User: How can a nanobody grip a helix that mixes greasy side chains with a charged lysine? The target is the phosphatase-like domain of a Vibrio beta-lactamase hydrolase-like protein.

Target: MNITKIAENYSVSPQIAVQDIATIKEMGFDGIVCNRPNGEEQGQPLFDELMLEAANQGIDIVAIPMNGPEVTMPMVEQFNQFMQQHQRVLAFCRTGNRSSIIWKAALAVN

Starting nanobody: QVKLQESGGGLVQPGESLTLSCAVSVRDFHLYLMGWYRQAPGKQREMVASISRSGRTYYLDSVKGRFTVSRDNTKNTVKLQMNSLKPEDTAIYYCNAFRLGLSDAKDYWGQGTQVTVSS

Predicted starting complex, target first:
């Protein structure tokens, strides 16, 4: 896994695998944000597959799918609500870029 | 048209200080997230510091305790105080103004100012 730390409470990565969720829990993350819509790439894990494994590991996960760099207020509100409920969050998309953008957008609304 | 103008870059020795300043010509400056980014040769641009419209700050871990961002909403300026500079801080530093709109974000960049810390 290639994790980039953005802030004490927020890190981003490229696409994760279902088997990575146990490692993410062991690293001390208590929440996961998926910014990648299903079906962007052949062989991409479905969000529901990731959600099932997250439940098995006792780590919370949410989907806030972004089709590109565009961020809407509903996305920001959902993101901020999730961030308020967790202490260390890992977010991912294909490369981590969309996950970085939504974090910047969340800063802007304060 | 929006213009961001950085100033204050230069060549310094390790351990020295610099103050970067950014003059911003936007309407409603007080509603923008203001930020400083840097880009070293061959690397991706990274956020170094930001200050929200409410005054909350963010810092890259490698600069925490050494850099301080501040803003003056009456002069439409943002500053980056850079203390205890290291060769790894060498980069072009860019000012950024960001605001989330109803349908689109406003995301404006300056031309950049070079900071060089001798090794």
């Amino acid at each position: 896994m290639n994790i980039t730390k953005i802030a004490e409470n927020y890190s981003v990565s490229p696409q994760i695998a279902v088997q990575d969720i146990a490692t993410i829990k062991e690293m001390g993350f208590d929440g996961i944000v998926c910014n990648r819509p299903n079906g962007e790439e052949q062989g991409q894990p479905l969000f529901d597959e990731l959600m099932l494994e997250a439940a098995n590991q006792g780590i919370d996960i949410v989907a806030i799918p972004m089709n590109g760099p565009e961020v809407t207020m509903p996305m920001v509100e959902q993101f901020n609500q999730f961030m308020q409920q967790h202490q260390r969050v890992l977010a991912f998309c294909r490369t981590g870029n969309r996950s970085s953008i939504i974090w910047k957008a969340a800063l802007a609304v304060n | 048209q929006v213009k961001l103008q950085e100033s204050g870059g230069g060549l310094v020795q390790p351990g020295e200080s610099l103050t970067l300043s950014c003059a911003v010509s936007v309407r409603d400056f007080h509603l923008y997230l203001m930020g400083w980014y840097r880009q070293a040769p061959g690397k991706q641009r990274e956020m170094v510091a930001s200050i929200s419209r409410s005054g909350r700050t963010y810092y890259l871990d490698s600069v925490k305790g050494r850099f301080t961002v501040s803003r003056d909403n009456t002069k439409n300026t943002v500053k980056l105080q850079m203390n205890s500079l290291k060769p790894e801080d060498t980069a072009i530093y860019y000012c950024n103004a960001f605001r989330l709109g109803l349908s689109d974000a406003k995301d404006y960049w300056g031309q950049g100012t070079q900071v060089t810390v001798s090794s």

Model: It has to cover the nonpolar surface while offering the charge polar partners. At the start, binder L33, M47, Y58 and F98 lie against the helix around target W103 to A108, while binder Y37, N96 and D107 engage target K104. Numbering is sequential along each chain, not an antibody scheme. All structures and outcomes here are computed, not measured. Each trial is compared with the parent sequence, the best design so far.

User: Do the binder swaps N96G+L100Y, both in CDR3, push affinity up or down?

Model: Down, by prediction. N96 hydrogen-bonds to target K104, and L100 rests on target V71 and M73. The variant has no reliable pose. Losing the amide or adding a bulky ring could be responsible.

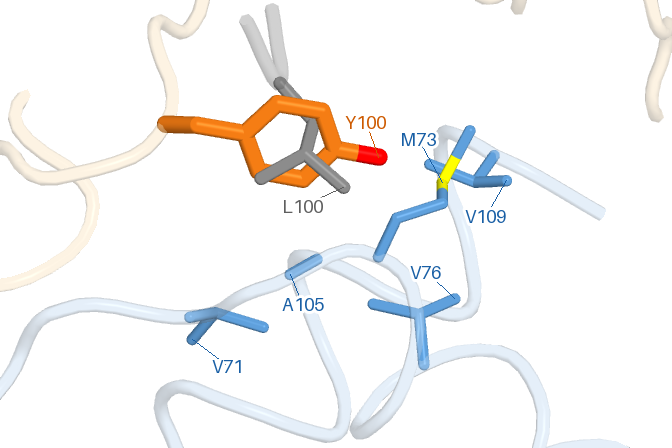
L100Y near target V71, M73 and A105, with the old side chain gray, the new one orange and target residues blue. Throughout, dashed lines are the polar contacts of just the one model drawn; the text counts only contacts that most of the models share.

User: Quick check on R56S in CDR2: gain, loss or wash?

Model: A predicted gain, so it is carried forward. Arginine and serine both only graze target N110, leaving the improvement unexplained by contacts.

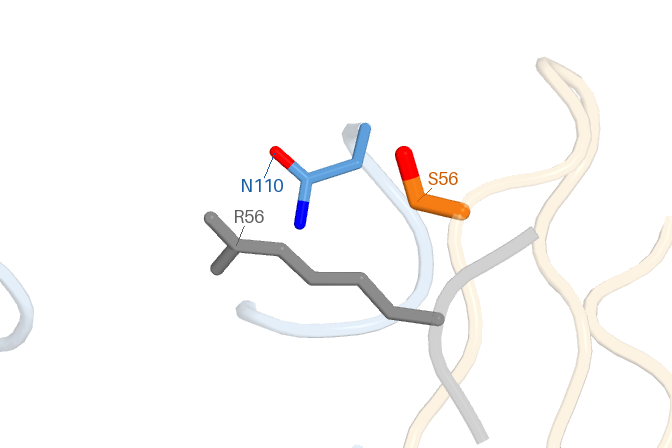
R56S beside target N110.

User: How does L100I fare against the parent sequence?

Model: Better in the model, and it stays. Leucine now lies on target V71 and A105; isoleucine keeps only A105, while binder Y58 regains a hydrogen bond to the target I6 backbone. The branched side chain may let the binder settle differently.

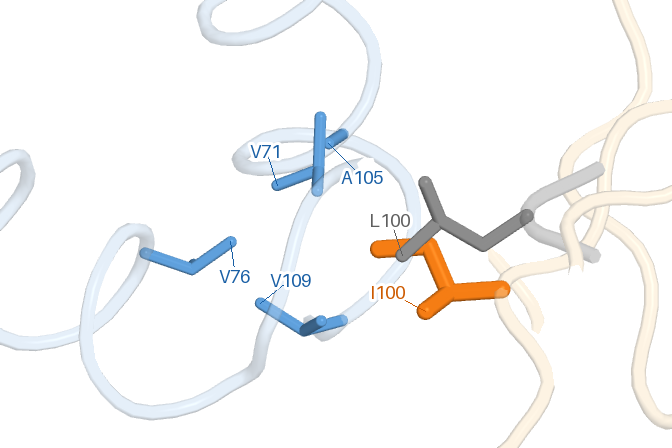
L100I with target V71, V76, A105 and V109.

User: Does L33Y in CDR1 move affinity up or down?

Model: Far down, as computed. L33 nestles against target L107 and A108, whereas the tyrosine variant cannot be placed confidently. This nonpolar spot may be selective about shape.

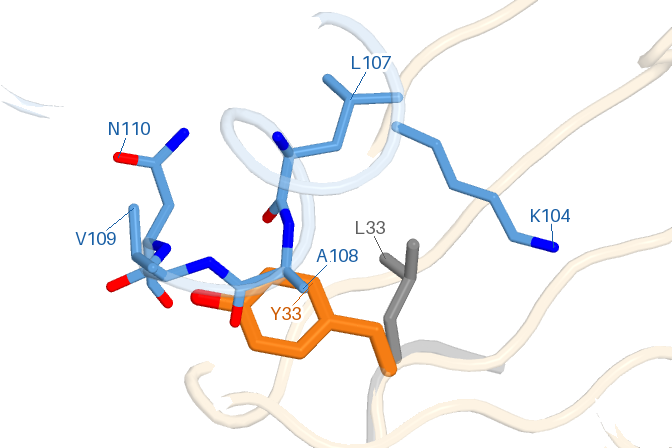
L33Y laid onto the earlier design's pose, near target K104, L107 and A108.

User: L33E+S52V: gain, loss or wash?

Model: A large predicted loss, with no dependable pose. Glutamate brings charge to leucine's greasy spot, and valine in CDR2 removes the hydroxyl that bonds to the target N110 backbone. Either could hurt.

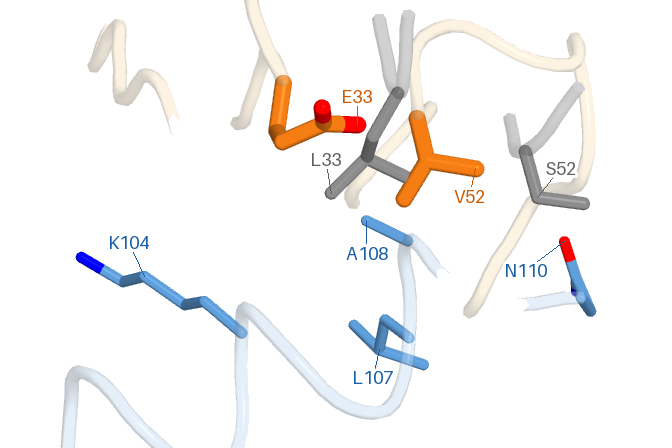
L33E+S52V with target K104, L107, A108 and N110.

User: How does S52N+D104I compare?

Model: About equally in the prediction, so the parent sequence stands. N52 keeps serine's bond to the target N110 backbone, adds one to the L107 backbone and touches A108. Binder position 104, in CDR3, makes no lasting contact as either residue. The added contacts bring no evident net benefit.

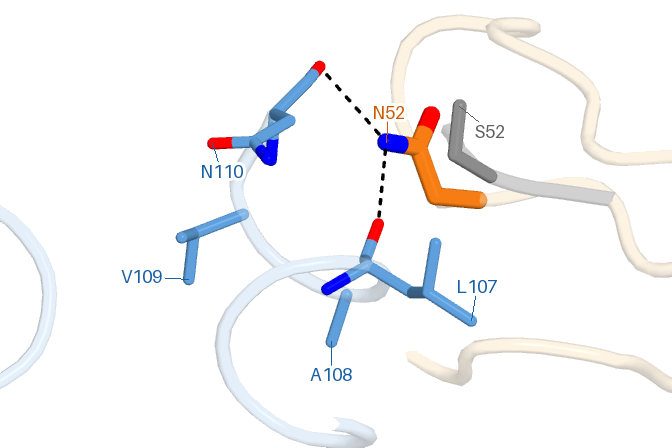
S52N with target L107, A108, V109 and N110.

User: Up or down for Y58E+D104I?

Model: Sharply down, the model suggests, and the pose becomes uncertain. Y58, in CDR2, leans on target W103 and bonds to the I6 backbone, while binder D104 has no stable partner. Trading the ring for a charge seems the likelier cause, though the swaps come together.

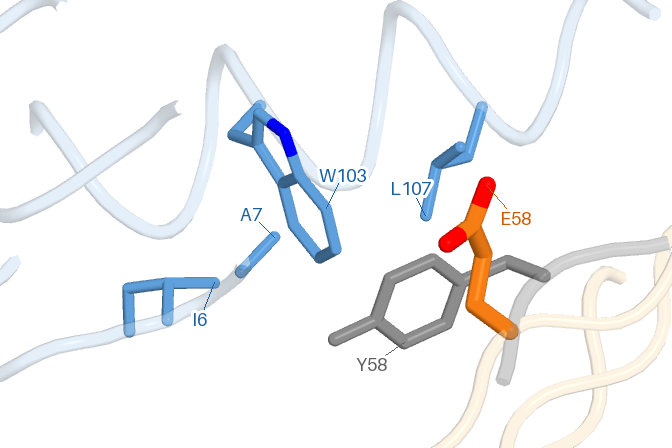
Y58E with target I6, A7, W103 and L107.

User: Is R53L+N96Q a gain, a loss or a wash?

Model: A large computed loss, without a trustworthy pose. R53, in CDR2, only skims target A108 to N110, while N96 bonds to target K104. Glutamine's longer reach might misplace the amide, but R53L cannot be excluded.

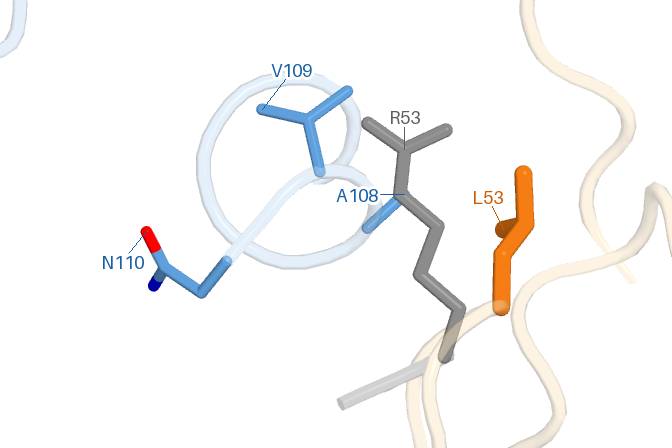
R53L with target A108, V109 and N110.

User: How does Y58T fare?

Model: Worse, by prediction. Tyrosine's contacts with target I6 and W103 disappear, and threonine merely brushes target L107. It is probably too short to cover that surface.

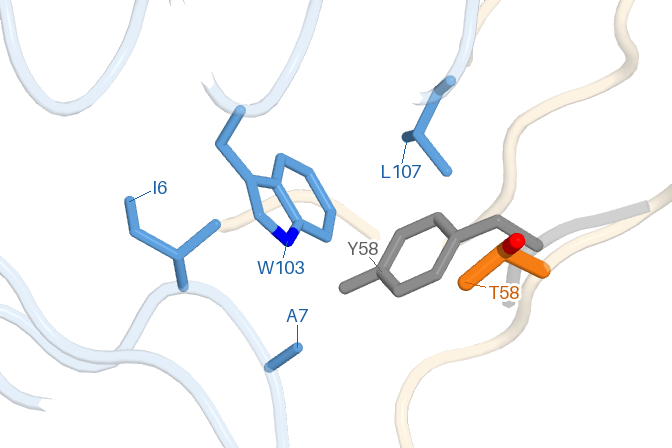
Y58T with target I6, A7, W103 and L107.

User: Does L33I+S56P raise or lower affinity?

Model: Predicted affinity drops steeply, and no convincing pose emerges. L33 sits on target L107 and A108; S56 has no regular contact. Isoleucine's earlier branching may fit poorly, or proline may distort CDR2.

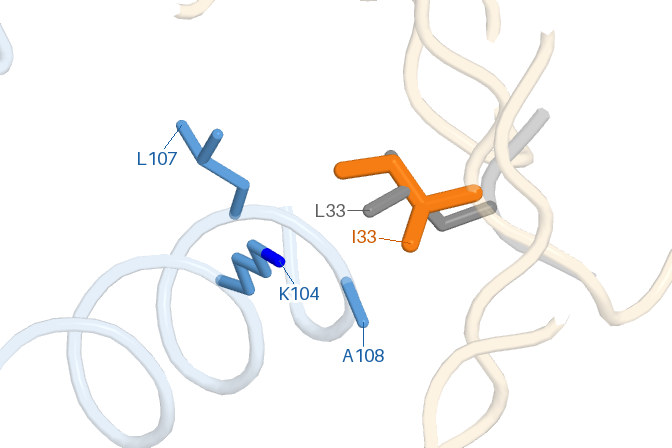
L33I with target K104, L107 and A108.

User: Gain, loss or wash for S52N+Y58F?

Model: A modelled gain, and both are kept. N52 again bonds to the target L107 and N110 backbones and touches A108. F58 gives up tyrosine's bond to target I6 but spreads over A7, W103 and L107, which suits a nonpolar ring. The earlier tie involving S52N hints that phenylalanine matters, but neither swap is isolated.

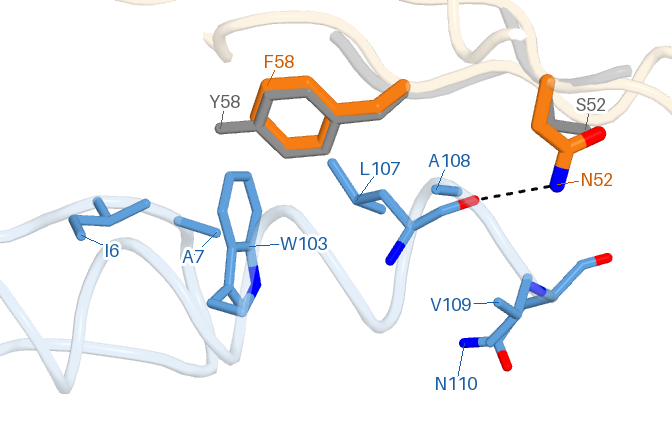
S52N+Y58F with target I6, A7, W103, L107, A108 and N110.

User: How does N52G compare with the parent sequence?

Model: It is predicted to fare worse. Asparagine's hydrogen bonds and its contact with target A108 go, and glycine just grazes target N110. Binder S54 gains a backbone bond to N110, apparently too little to replace an amide that pairs with the carbonyls at the helix end.

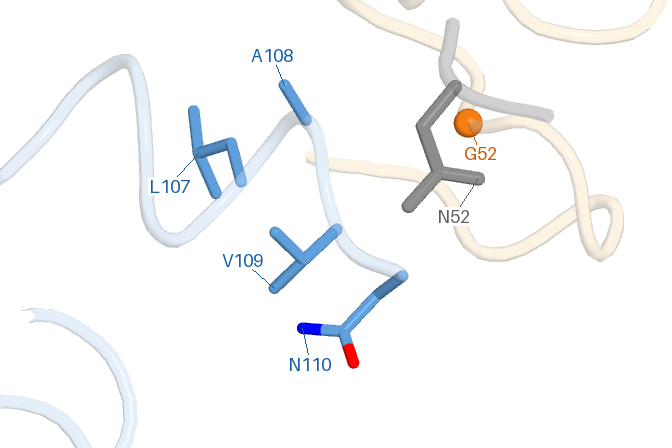
N52G with target L107, A108, V109 and N110.

User: Which way does N96S+F98V push affinity?

Model: Far down in the model, with no credible pose. In CDR3, N96 bonds to target K104, and F98 covers K104, A105 and A108. Both replacements are smaller, so lost reach or lost coverage could explain it.

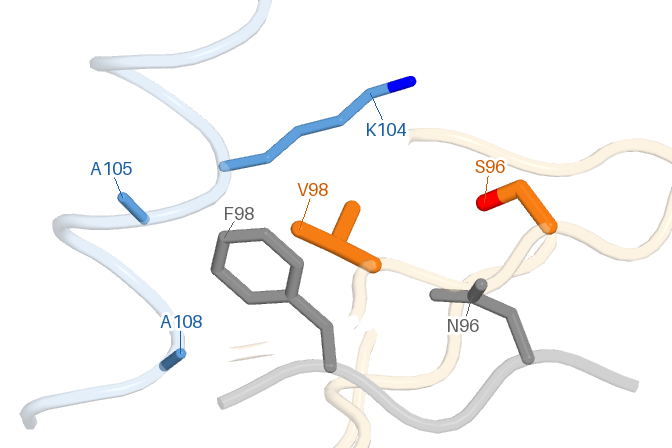
N96S+F98V with target K104, A105 and A108.

User: A quick check on S54Y+D104I: gain, loss or wash?

Model: A predicted gain, and both carry forward. In CDR2, S54 has no persistent contact, whereas Y54 lies against target V109. Binder position 104 only brushes target E70 before and after, and N52 loses its bond to target N110. Covering valine with a ring may help, as may removing an acid near E70; the credit cannot be divided.

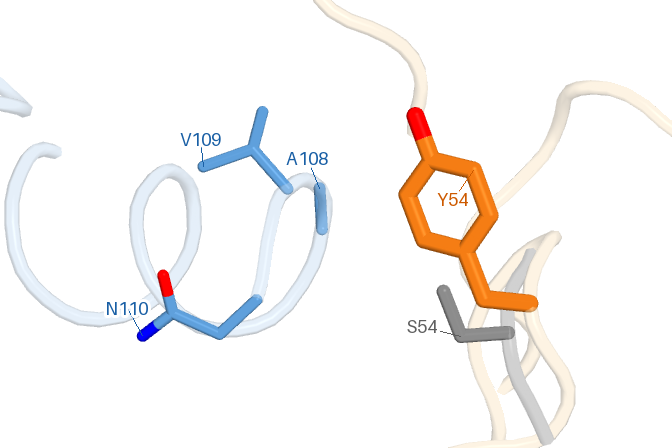
S54Y with target A108, V109 and N110.

User: How does G101L in CDR3 fare?

Model: Better, as computed, so it joins the parent sequence. Neither residue holds a contact with the target, but the neighbors change: binder I100 meets target V71, binder S103 forms a backbone bond with V71, and binder I104 settles on target P69. F98 loses target A108. Replacing flexible glycine plausibly favors a loop shape that fits the target's own loop.

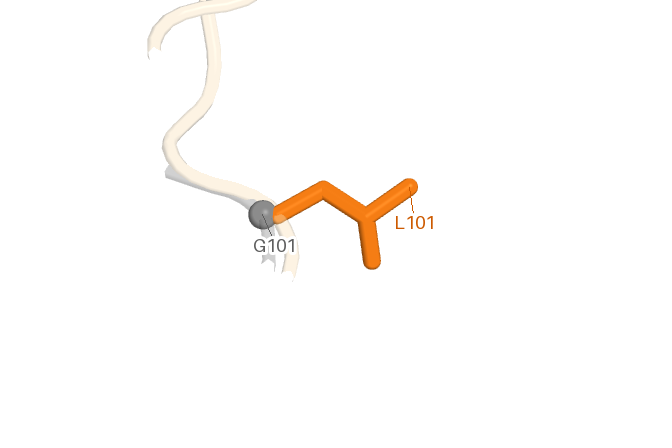
G101L, with no target residue close enough to be drawn.

User: Up or down with F58E?

Model: Down, by prediction. Of phenylalanine's partners, target A7, W103 and L107, glutamate retains only L107. Binder Y37 also loses its bond to target K104, though binder Q44 gains one to target N2. As with the earlier glutamate and threonine, the missing ring seems costly.

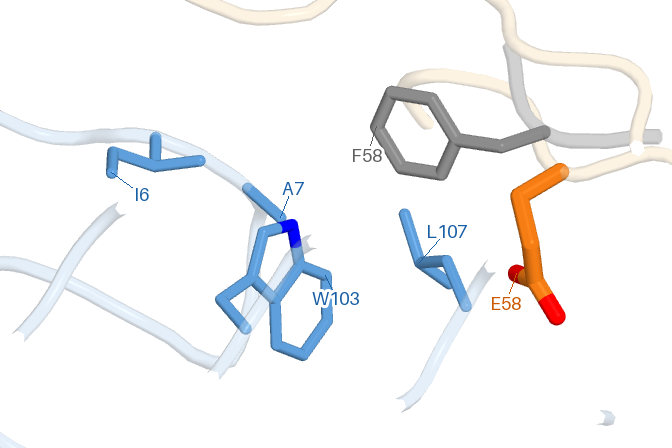
F58E with target I6, A7, W103 and L107.

User: And L33N: gain, loss or wash?

Model: A large predicted loss. Leucine fits against target K104, L107 and A108, while the asparagine variant has no reliable pose. Their sizes are similar, so polarity is a likely problem.

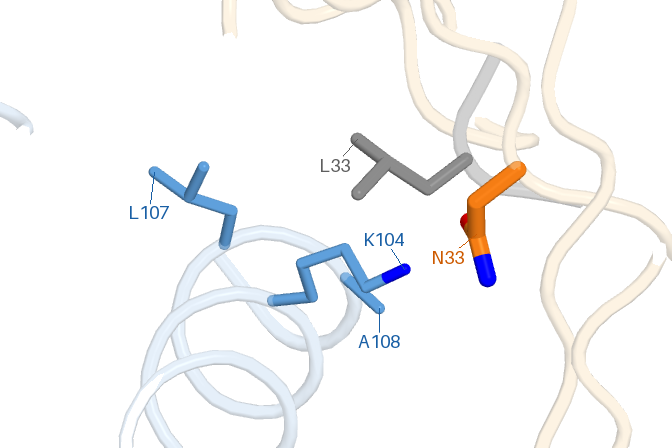
L33N with target K104, L107 and A108.

User: Which design comes out best overall?

Model: The one carrying S52N+S54Y+R56S+Y58F+L100I+G101L+D104I. Its predicted binding is far better than the start's, and its modelled interface is confident.

Final nanobody: QVKLQESGGGLVQPGESLTLSCAVSVRDFHLYLMGWYRQAPGKQREMVASINRYGSTFYLDSVKGRFTVSRDNTKNTVKLQMNSLKPEDTAIYYCNAFRILLSIAKDYWGQGTQVTVSS

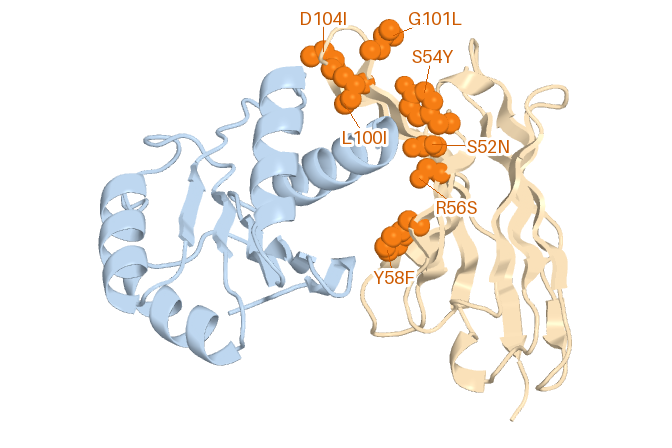
The final complex, target pale blue and binder pale orange, with side chains that differ from the start as orange spheres.

User: What does this target want from a binder?

Model: The predictions favor nonpolar cover along the helix: binder L33 on target L107 and A108, an aromatic ring at binder 58 over target A7, W103 and L107, and binder F98 across target I101, K104 and A105. Framework M47 adds to that cover. Target K104 keeps its polar partners, hydrogen bonds from binder Y37 and N96 and a salt bridge from binder D107, although none is tested alone.

At the edges, the models favor binder N52 bonding to the helix-end backbone, with Y54 on target V109 and a small serine at 56. In CDR3 they favor isoleucine at 100 and leucine at 101, with binder S103, I104 and A105 lying along target P69 to V71.

They argue against replacing binder L33, putting a small or acidic residue at 58, or stripping 52 to glycine. Changes to binder N96 and F98 also look risky, though that evidence comes only from paired swaps.